The target is a thymidylate kinase-like domain-containing protein from the Parcubacteria group, and the sequence here may be just one domain of it. Its binding site is largely helical, with loops and strands at the edges. The binder is an antibody Fv.

Target sequence: MLIVIDGIDGTGKTTQTEYLIKNLKKAGYAVETLDFPHYQNFFGQMVRQYLAGEFGNIDQVDPHLATMLYALDRWQTKNKIQKWLKQKKVVVLARYTTANLIHQAIKVPASKRADFQNWIENLEYEILGLPKPDLVVCLYLPARMAYTLITKRGRPKDIHEADIMHLNAAANQALKLCRQHKTWRLLRCHRGNTILSREEVAKQLWRLTAPFI

Starting design: VH: DVQLQESGPSLVKPSQTLSLTCSVTGDSVSSGSWSWIRKFPGNRLEYMGYVSKYGYIDYNPSLKSRISITRDTSKNQYYLDLNSVTTEDTATYYCANYPLAYWGQGTLVTVSA VL: DIVLTQSPATLSVTPGNSVSLSCRASQSEDIEVHWYQQKSHESPRLLIKFTIFLQSGIPSRFSGSGSGTDFTLSINSVETEDFGMYFCQQINDDPYTFGGGTKLEIK

Every structure and effect described here is a prediction, and none rests on a binding experiment. Numbering runs sequentially along each chain rather than following an antibody scheme. Binder residues are labelled VH or VL; unlabelled residues are the target's.

At the start, CDR-H2 lies across Asp59 to Pro63 and Val108 to Ser111, while CDR-H3 touches Met165. The VL loops meet Arg144, Arg188, Asn168, Asn172 and a nonpolar patch of Ile159, Ile164 and Met165. Each mutant is built on and compared with the reference, the best design so far.

## Mutant 1

With VH Tyr54Phe/Pro99Phe, predicted binding is much weaker. In the reference, VH Tyr54 in CDR-H2 lies along Asp59, Gln60, Val61 and Pro63 and hydrogen-bonds to the Asp59 backbone, while VH Pro99 in CDR-H3 touches Met165. Phenylalanine removes the hydroxyl at one position and adds bulk at the other. The mutant cannot be placed reliably, so neither explanation is confirmed.

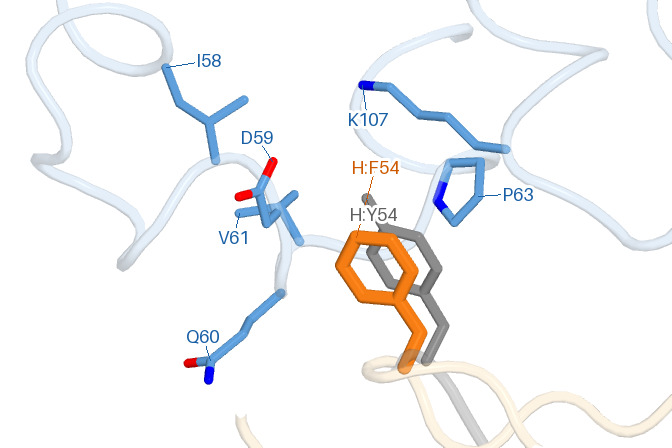
VH Tyr54Phe near Asp59, Gln60 and Pro63, with the old side chain gray, the new one orange and target residues blue. Dashes in these pictures mark polar contacts in a single prediction; a bond that most other predictions lack is treated as absent in the text.

## Mutant 2

VH Ser30Asn/Tyr50Phe/Pro99Ala with VL Glu29Val is predicted to weaken binding greatly. The original VH residues contact Gln60, Pro109 and Met165, respectively, and VL Glu29 in CDR-L1 forms a salt bridge with Arg188. Valine cannot keep that charge pair, but with several substitutions and no dependable structure, the cause stays open.

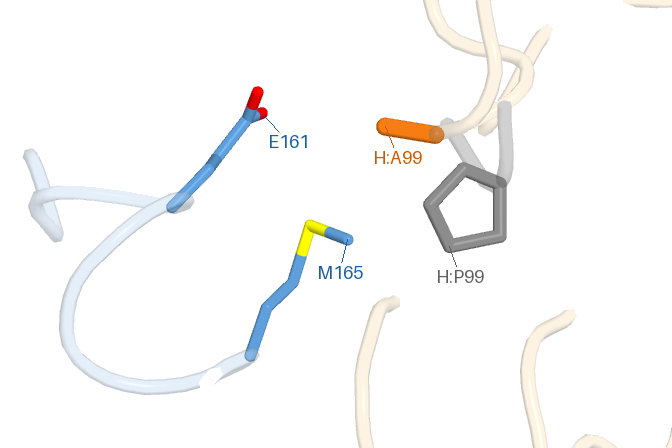
VH Pro99Ala, laid onto the earlier design's pose, near Glu161 and Met165.

## Mutant 3

Combining VH Pro99Arg with VL Thr51Val sends computed binding down. VL Thr51 in CDR-L2 only grazes Arg144, and valine is similar in size. The more drastic change puts a long, charged arginine where a compact proline met nonpolar Met165. That may be the difficulty, although the mutant's placement is too uncertain to tell.

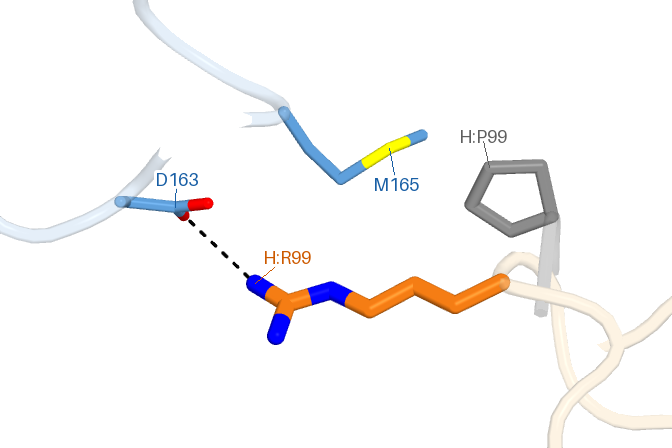
VH Pro99Arg near Asp163 and Met165.

## Mutant 4

The pair VH Tyr56Phe and VL Glu29Arg is far less likely to bind, by the model. VH Tyr56 in CDR-H2 hydrogen-bonds to Asp62 and rests against Pro63, Val108 and Pro109; phenylalanine keeps the ring but cannot make the bond. The VL substitution puts a positive charge opposite Arg188, plausibly turning attraction into repulsion. No trustworthy complex emerges.

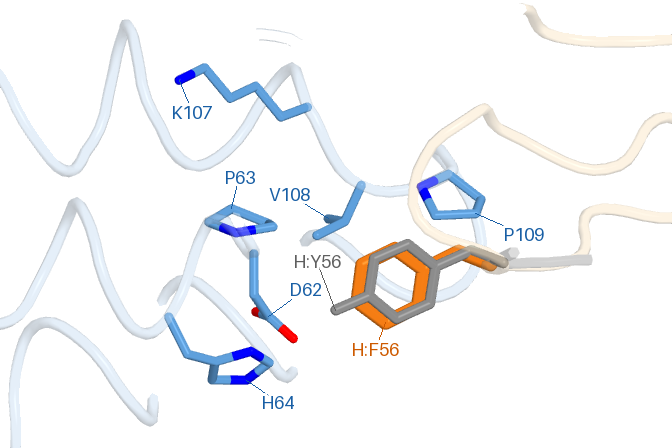
VH Tyr56Phe near Asp62, Pro63, Val108 and Pro109.

## Mutant 5

For VH Tyr56Phe with VL Ile52Tyr, computed binding falls sharply. VL Ile52 in CDR-L2 sits against Arg144, where a tyrosine ring might not fit, and the binding mode is again unresolved. Sharing VH Tyr56Phe with mutant 4 casts suspicion on losing that hydroxyl, but the substitution is never tested alone.

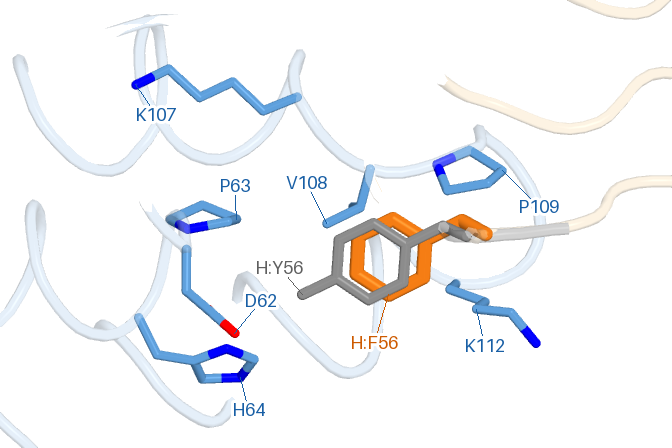
VH Tyr56Phe near Asp62, Pro63, Pro109 and Lys112.

## Mutant 6

With VH Tyr54Pro and VL Thr51Val, predicted binding is stronger. VL Val51 settles against Arg144, which the threonine only brushed; a methyl in place of a hydroxyl may suit the nonpolar stem of arginine. Nearby, VL Glu32 gains hydrogen bonds to the backbone of Ala143 and Arg144, and VH Asp58 gains one to the Ala110 backbone.

VH Pro54 keeps none of the tyrosine's steady contacts. The bonds from VH Ser30 to Gln60 and VH Tyr56 to Asp62 also disappear, so they seem dispensable in this setting. Both substitutions carry forward in the new reference.

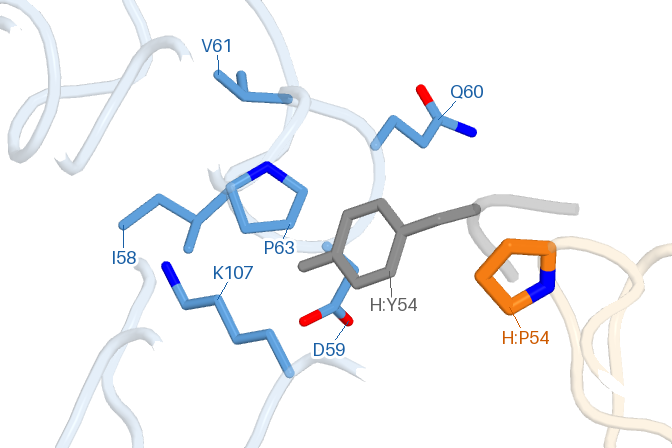
VH Tyr54Pro near Asp59, Gln60, Val61 and Pro63.

## Mutant 7

VH Pro54Tyr with VL Glu29Asp leaves predicted binding about the same. The restored tyrosine touches Asp59 without its original hydrogen bond. VL Glu29 pairs with Arg179 in this reference, and the shorter aspartate keeps that salt bridge. The result hints that VL Val51 mattered more than VH Pro54 in mutant 6, though the added substitution clouds the comparison. The reference stays.

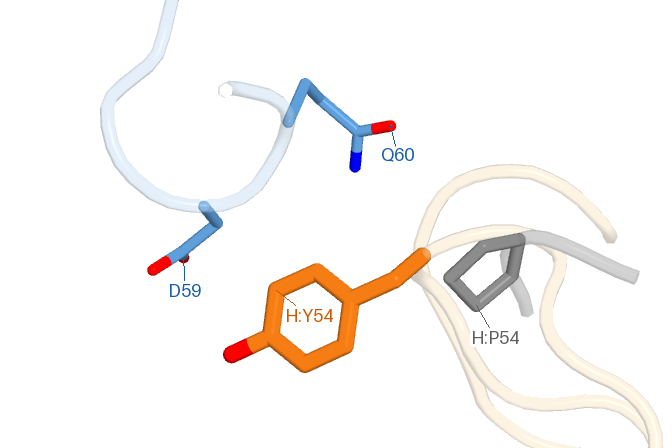
VH Pro54Tyr near Asp59 and Gln60.

## Mutant 8

VH Tyr50Ser together with VL Val51Phe is predicted to weaken binding severely. VH Tyr50 in CDR-H2 only skims Pro109, but its ring may support neighbouring loops in a way serine cannot. Phenylalanine may also be too large for the place VL Val51 fills beside Arg144. Both ideas are inferences, since the model finds no convincing arrangement.

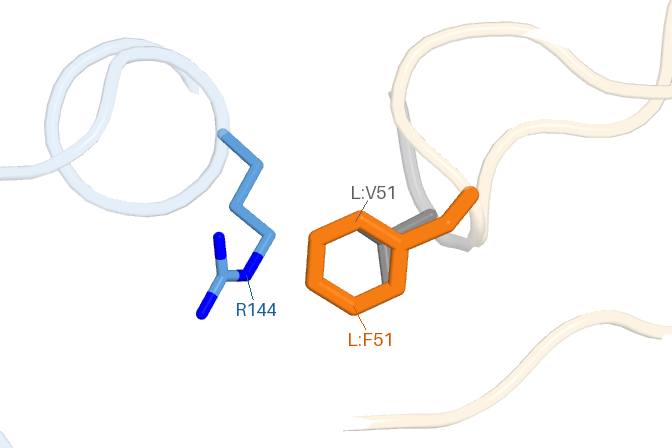
VL Val51Phe beside Arg144.

## Mutant 9

Computed binding drops steeply for VH Tyr98Ile with VL Phe50Trp. VH Tyr98 in CDR-H3 leans on Met165, and VL Phe50 in CDR-L2 covers Ile164, Met165 and Asn168. Both replacements are hydrophobic, which suggests that shape matters here as well as oiliness. The new contacts cannot be modelled with confidence.

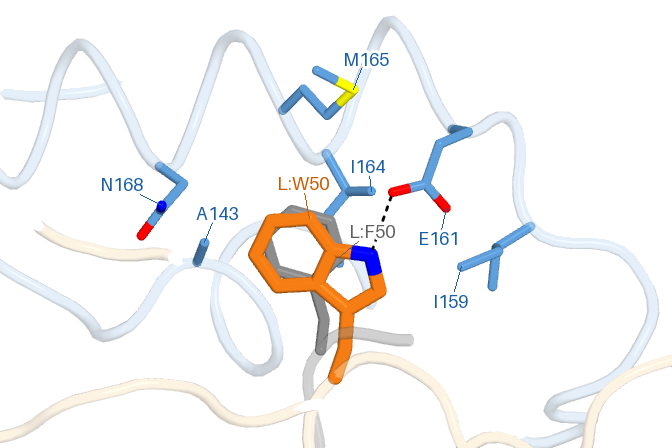
VL Phe50Trp near Ile164, Met165 and Asn168.

## Mutant 10

VH Ile57Thr with VL Ile91Leu/Asn92Ser/Asp94Glu is predicted to strengthen binding. In CDR-L3, the backbone of VL Leu91 keeps its hydrogen bond to Asn168 and adds one to Asn172. VL Ser92 retains the backbone bond to Asn172 while giving up the asparagine's side-chain contacts. The longer VL Glu94 reaches Ala110, where the aspartate had no lasting contact in the reference.

VH Thr57, like the isoleucine, hardly meets Pro109. Elsewhere, VL Lys49 and VL Phe53 pick up contact with Ile159. The light chain may simply sit better, but no single substitution can take the credit. All four carry forward in the new reference.

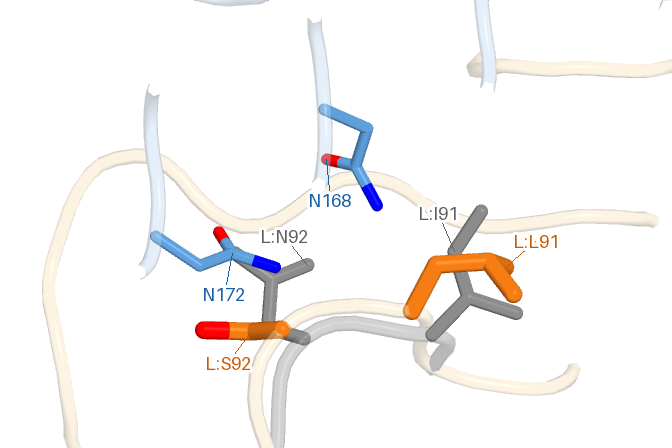
VL Ile91Leu/Asn92Ser beside Asn168 and Asn172.

## Mutant 11

With VH Asp58Gly/Pro99Ser and VL Glu29Asp/Ile31Val, computed binding is essentially unchanged. Glycine loses the hydrogen bonds that VH Asp58 makes to Ala110 and Ser111. VL Glu29 pairs with Arg188 in this reference, and aspartate scarcely reaches it. VL Val31 stays as marginal to Arg144 as the isoleucine was.

In return, VH Ser99 trades the Met165 contact for a hydrogen bond to Glu161, and VH Ser30, VH Tyr50 and VH Pro54 gain contacts with Gln60 or Pro109. Gains and losses may cancel, and the reference is kept.

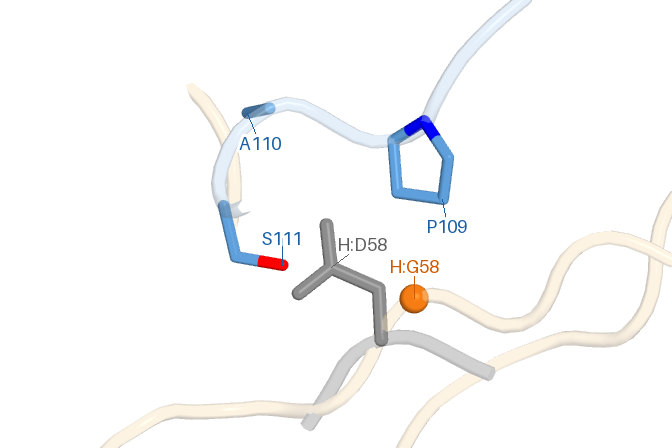
VH Asp58Gly near Pro109, Ala110 and Ser111.

## Mutant 12

VH Tyr98Ser with VL Val51Ile makes predicted binding much weaker. The small serine loses the tyrosine's contact with Met165. VL Ile51 still meets Arg144, but VL Glu32 loses its close fit and backbone hydrogen bond there, and VL Asp30 loses its bond to His190. New contacts with Gln60 and Leu175 apparently do not compensate. Either the missing ring or the extra bulk could be responsible, echoing mutants 9 and 8, respectively.

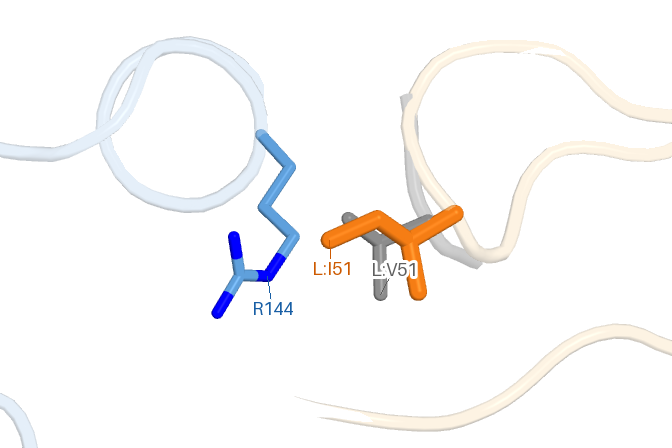
VL Val51Ile beside Arg144.

## Mutant 13

VH Ser52Asn/Pro54Tyr is less likely to bind, by the model. Neither original CDR-H2 residue contacts the target steadily. Now VH Asn52 hydrogen-bonds to the Lys107 backbone, and VH Tyr54 lies against Asp59, Val61, Pro63 and Lys107. Neighbouring residues gain contacts too, while VL Ser67 loses touch with Gly192. These contacts do not explain the decline, a reminder that a busier interface need not be a better one.

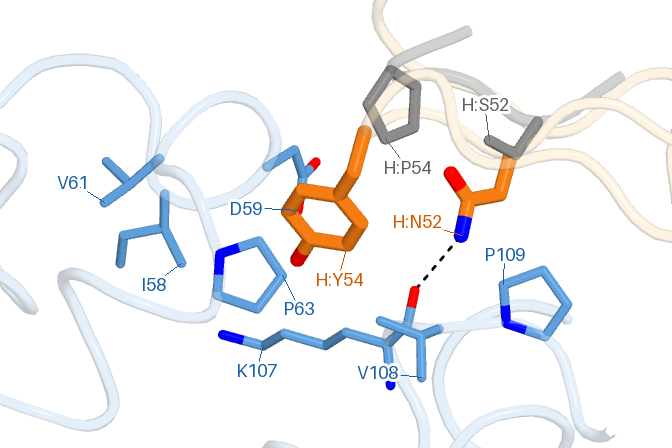
VH Ser52Asn/Pro54Tyr near Asp59, Val61, Pro63 and Lys107.

## Mutant 14

For VH Asp58Tyr with VL Asp30Leu/Phe50Val/Ile52Gly, computed binding goes far down. VL Asp30 in CDR-L1 normally touches Tyr140, forms a salt bridge with Arg188 and hydrogen-bonds to His190; leucine can make neither polar interaction. The other VL substitutions shrink side chains that cover Ile164, Met165, Arg144 and Arg155, while VH Tyr58 puts a large ring by Ser111. The complex is too uncertain to separate these effects.

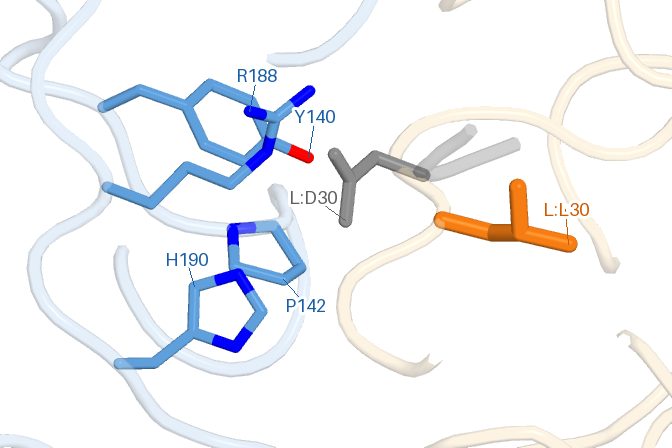
VL Asp30Leu near Tyr140, Arg188 and His190.

## Mutant 15

VL Phe53Asp/Leu91Pro is predicted to weaken binding greatly. VL Phe53 in CDR-L2 nestles among Arg144, Tyr147, Arg155, Pro156, Ile159 and Ile164. Despite the arginines, much of this surface is nonpolar and probably suits a ring better than a small acid. Proline may also distort the CDR-L3 backbone that bonds to Asn168 and Asn172. No credible structure is available to check either idea.

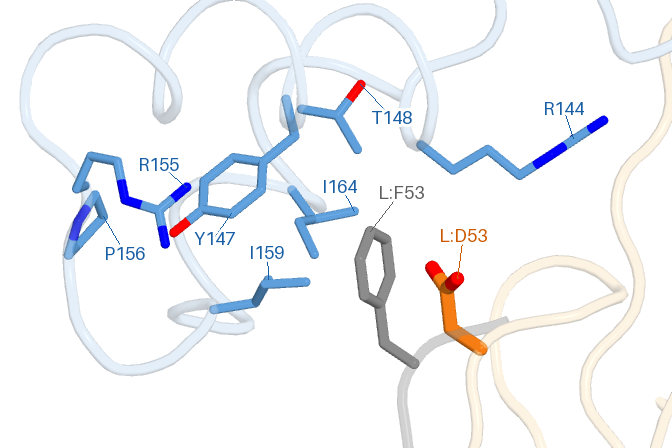
VL Phe53Asp among Arg144, Tyr147, Arg155, Pro156, Ile159 and Ile164.

## What the predictions favor

The best design is mutant 10, carrying VH Tyr54Pro/Ile57Thr and VL Thr51Val/Ile91Leu/Asn92Ser/Asp94Glu. Its predicted binding is much stronger than the starting design's, and its interface is modelled with confidence.

Final design: VH: DVQLQESGPSLVKPSQTLSLTCSVTGDSVSSGSWSWIRKFPGNRLEYMGYVSKPGYTDYNPSLKSRISITRDTSKNQYYLDLNSVTTEDTATYYCANYPLAYWGQGTLVTVSA VL: DIVLTQSPATLSVTPGNSVSLSCRASQSEDIEVHWYQQKSHESPRLLIKFVIFLQSGIPSRFSGSGSGTDFTLSINSVETEDFGMYFCQQLSDEPYTFGGGTKLEIK

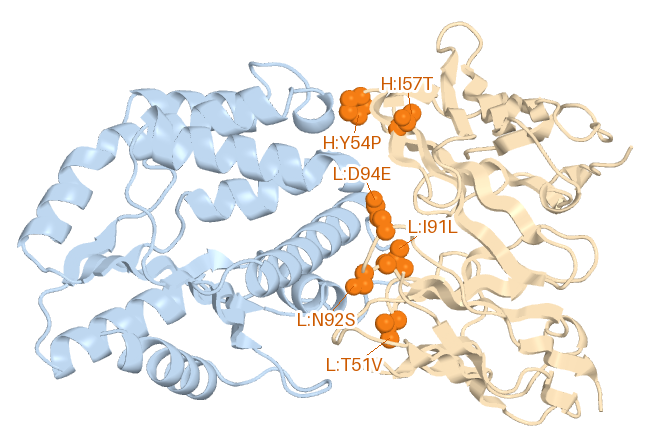
The final complex, with the target pale blue, the binder pale orange and side chains that differ from the start as orange spheres.

Because substitutions always came in groups, the preferences at single positions are inferred. The predictions favor a close nonpolar fit from CDR-L2: VL Val51 and VL Ile52 against Arg144, and VL Phe50 and VL Phe53 over the patch around Ile164. VH Tyr98 adds a ring against Met165.

Around this core, they favor complementary charges: VL Glu32 for Arg144, VL Asp30 and VL Glu29 for Arg188, VL Lys49 for Glu161 and VH Lys53 for Asp59. The backbone at VL Leu91 and VL Ser92 should remain able to bond with Asn168 and Asn172. VH Tyr56 and VH Asp58 hold the stretch from Pro109 to Ser111, although the aspartate's loss can be offset, and VH position 54 needs no steady contact.

The changes to avoid, by the model, are side chains larger than valine at VL 51 or bulky ones at VH 99, loss of the acids at VL 29 and VL 30, and replacement of the aromatic residues at VL 50, VL 53, VH 50, VH 56 and VH 98.